# Reading an antibody interface with a Rhizobium cold shock protein

The target is a cold shock protein from Rhizobium: MFNGIVKNFDLEKGYGFIQPTDGSVAIFVHAKIVVKSGLETLKKGQKLIFEIEQDGMGRSSISKLRLA

The starting antibody Fv, numbered sequentially along each chain: VH: EVQLVQSGAEVKKPGESLKISCKGSGYTFTNGAIGWVRQMPGKGLEWMGIINPEKGTTRYSPSFQGQVTISADKSITTAYLQWSSLKASDTAMYYCARTGRTGTYKYWGQGTLVTVSS VL: DIVMTQTPLSSPVTLGQPASISCRSSQSVLEYAGKTRLSWLQQRPGQPPRLLIYDASTRFSGVPDRFSGSGAGTDFTLKISRVEAEDVGVYYCMQVGEKSLTFGGGTKVEIK

Co-folded model of the target and the binder:
């Protein structure tokens, strides 16, 4: 489990970025993960707890999240 | 320091099997995918495929599907490229590389030269 | 499959002069997370490739600022502002798609 802060989220494009609190680079989050977590959208500055997975080409994305 | 160390050069005959290795260190092995790239003598780079070591799932370039097997053993932080029956046309340099978060290949092994000749 | 075409094939350059390498794709390079997944690699003679530029324009750690990348969509450029002797080698563009990865054919930079 990781802690992070919403950097941005674009509902029309269907994705955003979460800035991890450990100082590592921002991580992609798909809108479908947001909806699966029971949220309609994300707002800049929201605190999250999340998990990361890699896709078949080795790209990292958020696999689960919740408001902290 | 992130390092990928590949097994040594191989001299083989057509029809022999071969398994070459790529050992990763300096990072959590299952947090990066390992790709394999072929470079035939005097030629450019060709993507062969990739493995996610955490799940063991692979993807292959259409040109290499069915021609090689990519595998990993996460207990010893090692990825493998394997042929069941080598051909002379398999003579090449083979590189492994590790993805960063964006899927680009950030760290490269030193290469393994495979020579297949009668 | 996306085809990556590099020009020129060979770029002989006088030391201290600029070099410019073009990479053109047969279709738009994947935008993932708002970034174009186009990278540039350098392969010095007898060495493995190394990453120079990722996300079209971001220099990788330790890469000198004389290297710069630009472009979007299908048209990308790597520039070396002042070529040094250590810059001799072959340069490849590389795209990471949804299911596959492809390289350009390479551009050889050499001192004339």

All structures here come from computer models, and every effect on binding is predicted from them rather than measured.

## 1. Heavy Thr99

Problem: What does proline in place of heavy Thr99 do in CDR-H3?

Solution: Predicted binding is unchanged, so the starting design remains the parent sequence. Both residues rest against target Gly58. A new hydrogen bond from the heavy Ala33 backbone to target Gln54 brings no clear benefit.

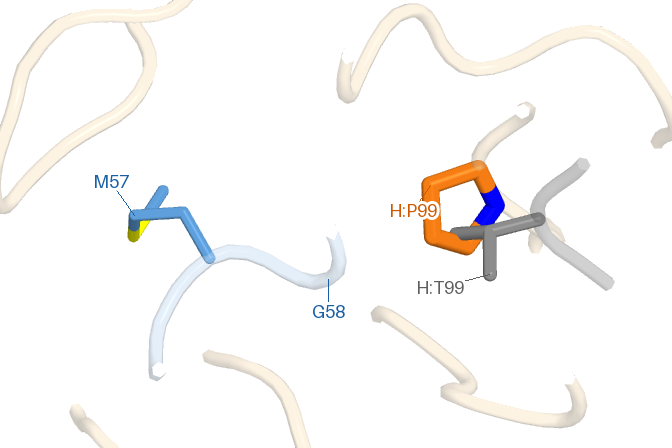
Proline (orange) in place of heavy Thr99 (gray), with target Met57 and Gly58 (blue). Here and below, any dashes link polar atoms that lie close in one sampled model; the text counts only contacts that most of the models share.

## 2. Heavy Arg101, light Ala33 and Gly34

Problem: How does a variant fare with leucine in place of heavy Arg101 in CDR-H3, plus glycine in place of light Ala33 and isoleucine in place of light Gly34 in CDR-L1?

Solution: Predicted binding is reduced, and the parent sequence stays. In the parent, Arg101 hydrogen-bonds with target Ser24, Val25 and Ser60 and lies against Ile27, while Ala33 meets target Phe28 and Gly34 grazes target Tyr15. The variant cannot be placed reliably, so its contacts are unknown and no single swap takes the blame.

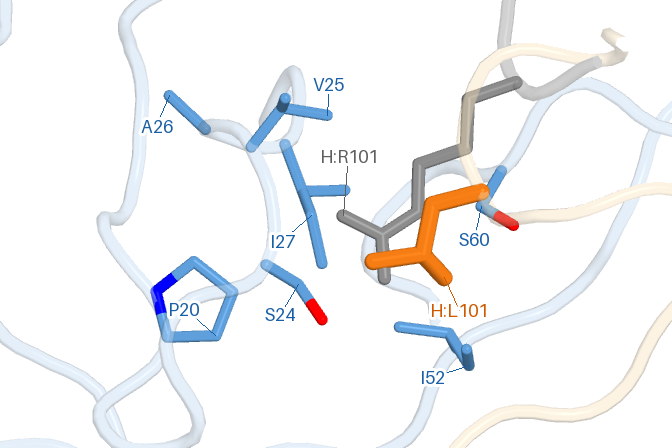
Leucine in place of heavy Arg101, with target residues including Ser24, Val25, Ile27 and Ser60.

## 3. Heavy Gly32

Problem: What follows from tyrosine in place of heavy Gly32 in CDR-H1?

Solution: The swap is predicted to boost binding and joins the parent sequence. Like glycine, tyrosine only brushes target Gln54. The heavy Ala33 backbone gains a hydrogen bond to that glutamine, while heavy Arg101 loses one to the target Val25 backbone. Replacing flexible glycine may steady the loop, but the contacts alone do not explain the gain.

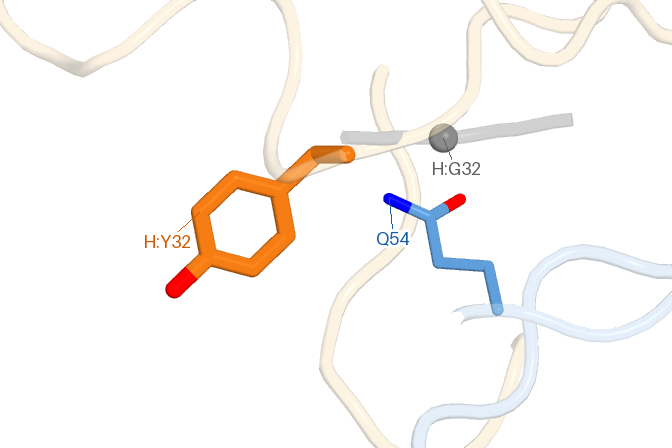
Tyrosine in place of heavy Gly32, with target Gln54.

## 4. Light Leu30

Problem: Does isoleucine in place of light Leu30 matter in CDR-L1?

Solution: Predicted binding holds level, and the swap is not kept. A faint contact with target Arg59 disappears, as does the hydrogen bond from the light Glu98 backbone to that arginine, at no evident cost.

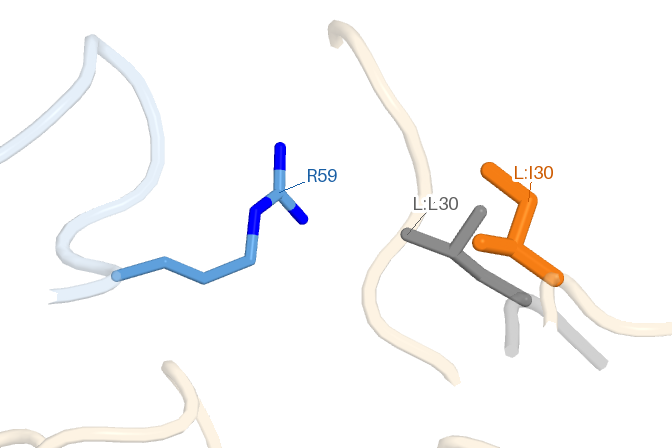
Isoleucine in place of light Leu30, with target Arg59.

## 5. Light Ser100

Problem: What about isoleucine in place of light Ser100 in CDR-L3?

Solution: This is predicted to diminish binding, so serine stays. Either residue just reaches target Met57. Heavy Asn31 gains contact with target Ile52, and light Glu98 loses its backbone bond to target Arg59. Variant 4 loses that bond harmlessly, so the cause is unclear; a branched side chain may suit this loop poorly.

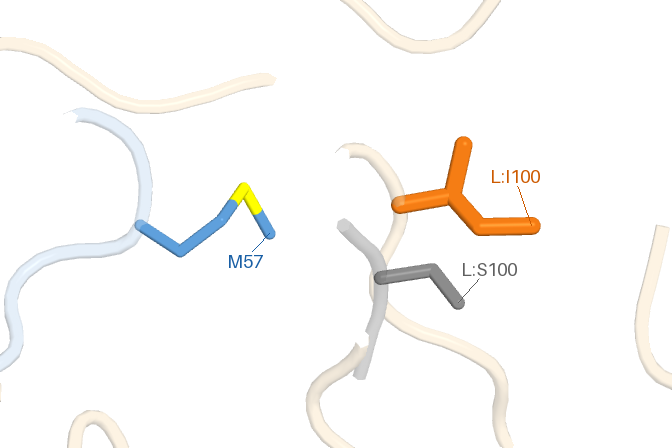
Isoleucine in place of light Ser100, with target Met57.

## 6. Light Val96

Problem: What is the effect of isoleucine in place of light Val96 in CDR-L3?

Solution: Predicted binding is unchanged, and valine is retained. Both hydrophobic side chains sit against target Met57, and the extra carbon appears to add nothing.

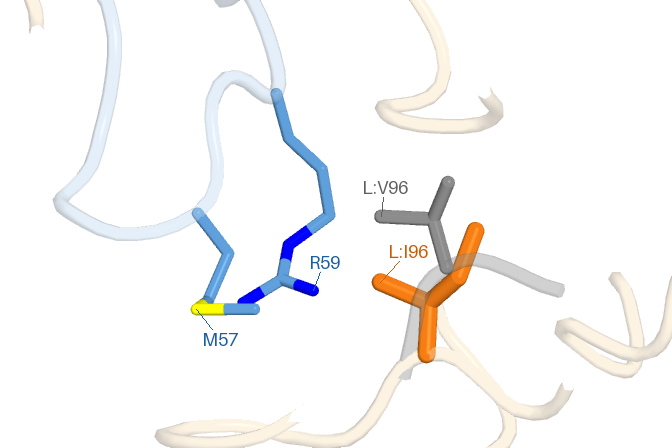
Isoleucine in place of light Val96, with target Met57 and Arg59.

## 7. Heavy Thr102

Problem: How does glutamate in place of heavy Thr102 fare in CDR-H3?

Solution: It leaves predicted binding about the same, and the parent sequence stands. Glutamate could in principle pair with positively charged target Arg59, but like threonine it only skims that residue and forms no salt bridge.

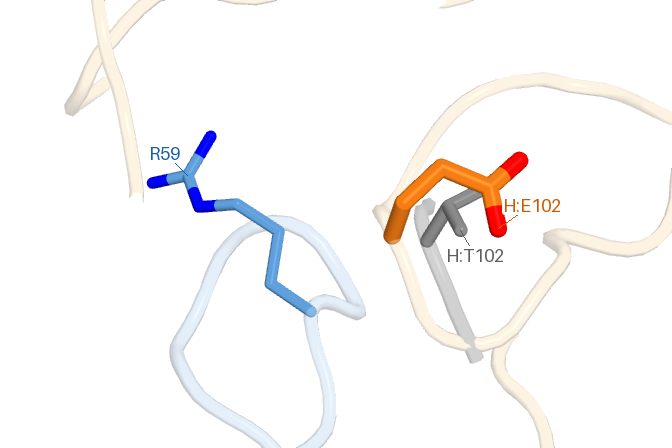
Glutamate in place of heavy Thr102, with target Arg59.

## 8. Light Arg37

Problem: What happens with leucine in place of light Arg37 in CDR-L1?

Solution: Predicted binding is improved, and this variant becomes the parent sequence. Arg37 has no consistent target contact, whereas leucine lightly touches target Arg59. Light Tyr32 gains a hydrogen bond to the target Ser60 backbone, though heavy Arg101 slips off target Ile27. Removing a positive charge near the target's arginine plausibly relieves repulsion.

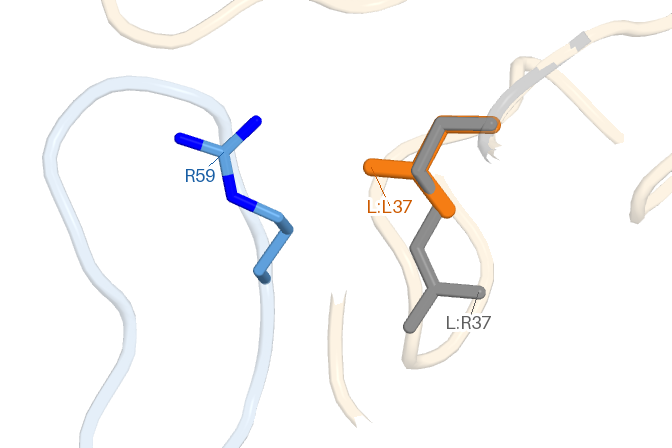
Leucine in place of light Arg37, with target Arg59 and the old binder laid onto the new pose.

## 9. Heavy Asn31

Problem: Does tyrosine in place of heavy Asn31 in CDR-H1 make a difference?

Solution: No real shift in binding is predicted, so asparagine stays. The backbone hydrogen bond to target Gln54 persists, the ring meets target Phe2, and heavy Arg101 regains target Ile27. Added contacts do not always improve a prediction.

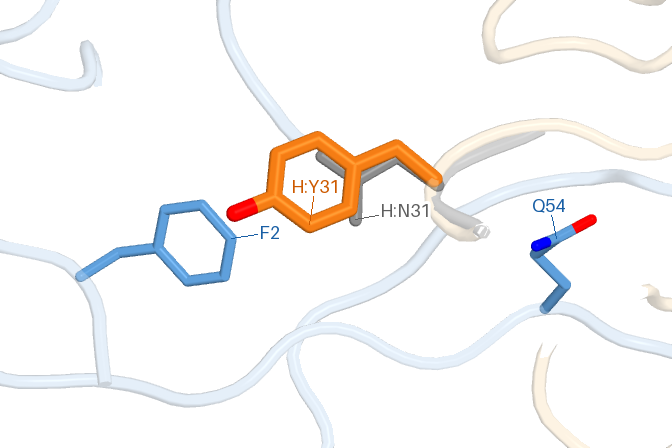
Tyrosine in place of heavy Asn31, with target Phe2 and Gln54.

## 10. Light Leu30

Problem: What does phenylalanine in place of light Leu30 do in CDR-L1?

Solution: Predicted binding is unchanged, and leucine remains. The ring presses against target Arg59, which leucine hardly reaches. Together with variant 4, this suggests that contact from this position matters little.

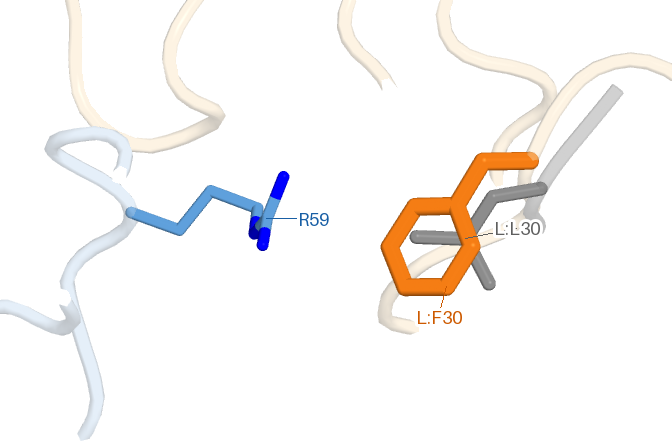
Phenylalanine in place of light Leu30, with target Arg59.

## 11. Heavy Gly103, light Tyr32 and Glu98

Problem: What results from histidine in place of heavy Gly103 in CDR-H3, glutamate in place of light Tyr32 in CDR-L1 and valine in place of light Glu98 in CDR-L3?

Solution: Predicted binding is greatly reduced, and all three swaps are dropped. Tyr32 lies against target Arg59 and hydrogen-bonds to the Ser60 backbone, whereas glutamate merely grazes target Phe28 and Arg59. Val98 loses the backbone bond to that arginine. His103 trades glycine's light contacts with target Met57 through Arg59 for packing against Val25.

Hydrogen bonds from heavy Thr30 to target Gln54 and from heavy Arg101 to target Ser60 also vanish. Losing the aromatic ring may contribute, but no swap is isolated here.

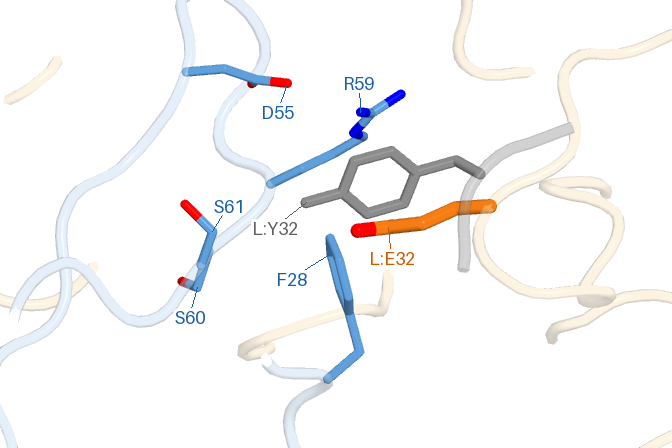
Glutamate in place of light Tyr32, with target residues including Phe28, Arg59 and Ser60.

## 12. Light Tyr32, Glu98 and Lys99

Problem: What results from tryptophan in place of light Tyr32 in CDR-L1, with lysine in place of light Glu98 and aspartate in place of light Lys99 in CDR-L3?

Solution: Together they are predicted to boost binding, and all enter the parent sequence. Tryptophan gives up tyrosine's hydrogen bond but spreads across target Phe28, Arg59 and Ser60. Lys98 keeps the backbone bond to target Arg59, and Asp99, like the lysine before it, brushes target Met57. Heavy Arg101 recovers target Ile27. The broader ring is a plausible cause, though its effect cannot be separated from the two charge reversals.

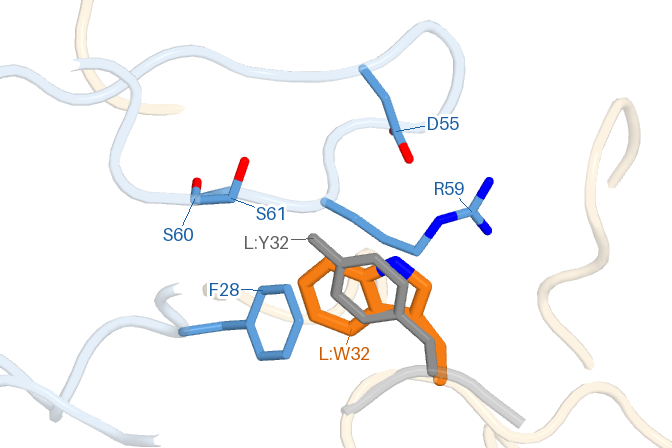
Tryptophan in place of light Tyr32, with target residues including Phe28, Arg59 and Ser60.

## 13. Light Val96

Problem: How does glutamine in place of light Val96 fare in CDR-L3?

Solution: Predicted binding stays about level, and the parent sequence keeps valine. Packing against target Met57 gives way to a glancing contact with target Arg59. Heavy Trp47 and Ile50 also cover the methionine, which may explain the tolerance.

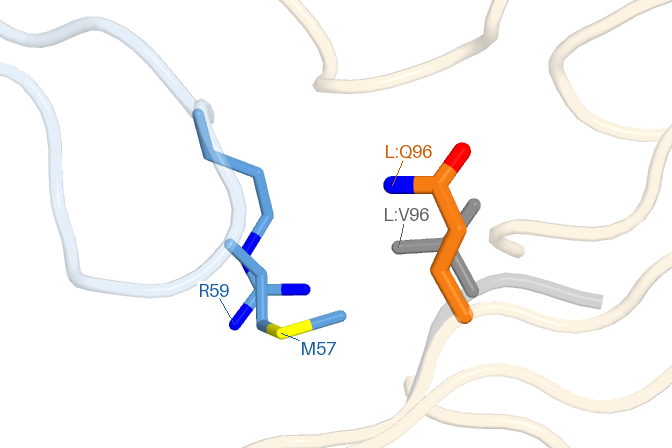
Glutamine in place of light Val96, with target Met57 and Arg59.

## 14. Light Ala33

Problem: What follows from serine in place of light Ala33 in CDR-L1?

Solution: The swap is predicted to diminish binding and is set aside. Serine still meets target Phe28, but light Trp32 loses its packing against target Ser60, while the heavy Asn31 backbone gains a bond to target Gln54. A polar hydroxyl may be poorly accommodated beside the target's aromatic rings.

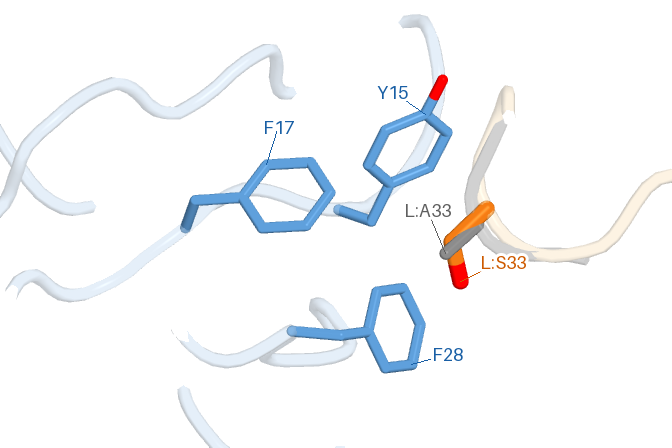
Serine in place of light Ala33, with target Tyr15, Phe17 and Phe28.

## 15. Heavy Thr30 and Tyr32, light Gly97

Problem: What happens with glycine in place of heavy Thr30 and glutamine in place of heavy Tyr32 in CDR-H1, plus tyrosine in place of light Gly97 in CDR-L3?

Solution: Predicted binding is reduced, so none is kept. Gly30 loses the backbone hydrogen bond to target Gln54, although heavy Asn31 gains one. Gln32 still grazes that glutamine but no longer target Ser24, and Tyr97 preserves the backbone bond to target Arg59. Heavy Arg101 shifts a hydrogen bond from target Ser60 to Ser24. A looser CDR-H1 could be responsible, but the swaps are not tested separately.

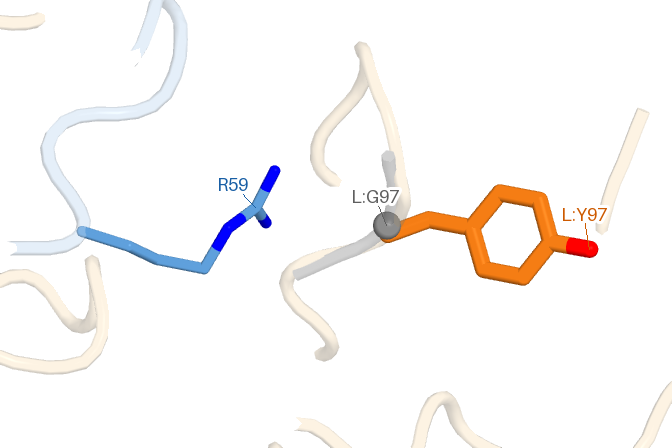
Tyrosine in place of light Gly97, with target Arg59.

## 16. Heavy Tyr32 and Thr102, light Leu101

Problem: How does a variant fare with asparagine in place of heavy Tyr32 in CDR-H1, glutamine in place of heavy Thr102 in CDR-H3 and glutamine in place of light Leu101 in CDR-L3?

Solution: Predicted binding falls sharply, and the parent sequence stands. Asn32 keeps a slight contact with target Gln54 but loses Ser24, Gln102 still skims target Arg59, and light Gln101 sits closer against target Met57 than leucine does. Heavy Arg101 again shifts a bond from target Ser60 to Ser24. These modest changes do not explain so large a drop.

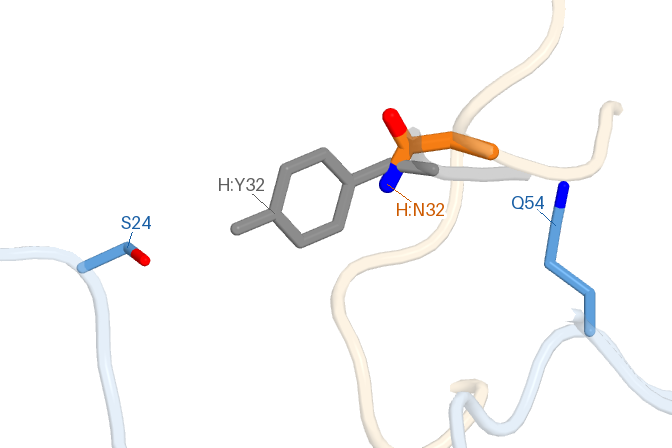
Asparagine in place of heavy Tyr32, with target Ser24 and Gln54.

## What this target wants from a binder

The best design overall is variant 12: VH: EVQLVQSGAEVKKPGESLKISCKGSGYTFTNYAIGWVRQMPGKGLEWMGIINPEKGTTRYSPSFQGQVTISADKSITTAYLQWSSLKASDTAMYYCARTGRTGTYKYWGQGTLVTVSS VL: DIVMTQTPLSSPVTLGQPASISCRSSQSVLEWAGKTLLSWLQQRPGQPPRLLIYDASTRFSGVPDRFSGSGAGTDFTLKISRVEAEDVGVYYCMQVGKDSLTFGGGTKVEIK

It carries heavy Tyr32 and light Trp32, Leu37, Lys98 and Asp99. Its predicted binding is far better than that of the starting design, and its modelled interface is moderately confident.

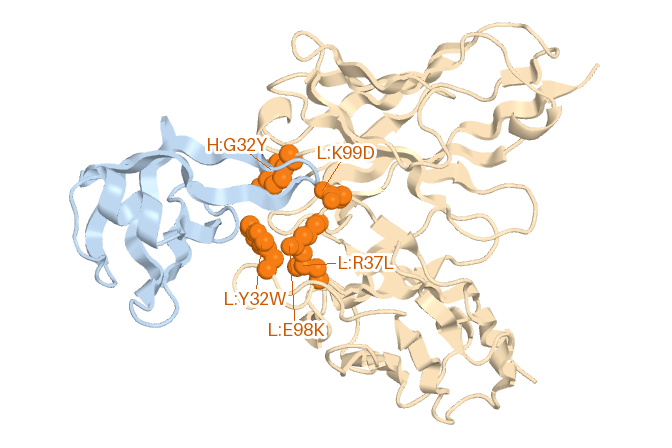
The final complex, with the target pale blue, the binder pale orange and side chains that differ from the start as orange spheres.

The predictions favor a binder that surrounds the target stretch from Gln54 to Ser60. Hydrophobic heavy Trp47 and Ile50 cover target Met57, and the long heavy Arg101 lies along target Val25 and Ile27 while hydrogen-bonding to Ser60. The backbones of heavy Thr30 and Ala33 hold target Gln54, and those of light Gly97 and Lys98 hold target Arg59.

Single swaps favor tyrosine over glycine at heavy 32, uncharged leucine over arginine at light 37, small nonpolar alanine over serine at light 33, and serine over isoleucine at light 100. A broad aromatic side chain at light 32, spanning target Phe28, Arg59 and Ser60, also appears favored, though only combined swaps support it. Heavy 31, 99 and 102 and light 30 and 96 tolerate the single swaps tried.

The predictions argue against a positive charge at light 37, a hydroxyl at light 33 and branched bulk at light 100. Less certainly, they argue against giving up heavy Arg101 or the aromatic ring at position 32 of either chain.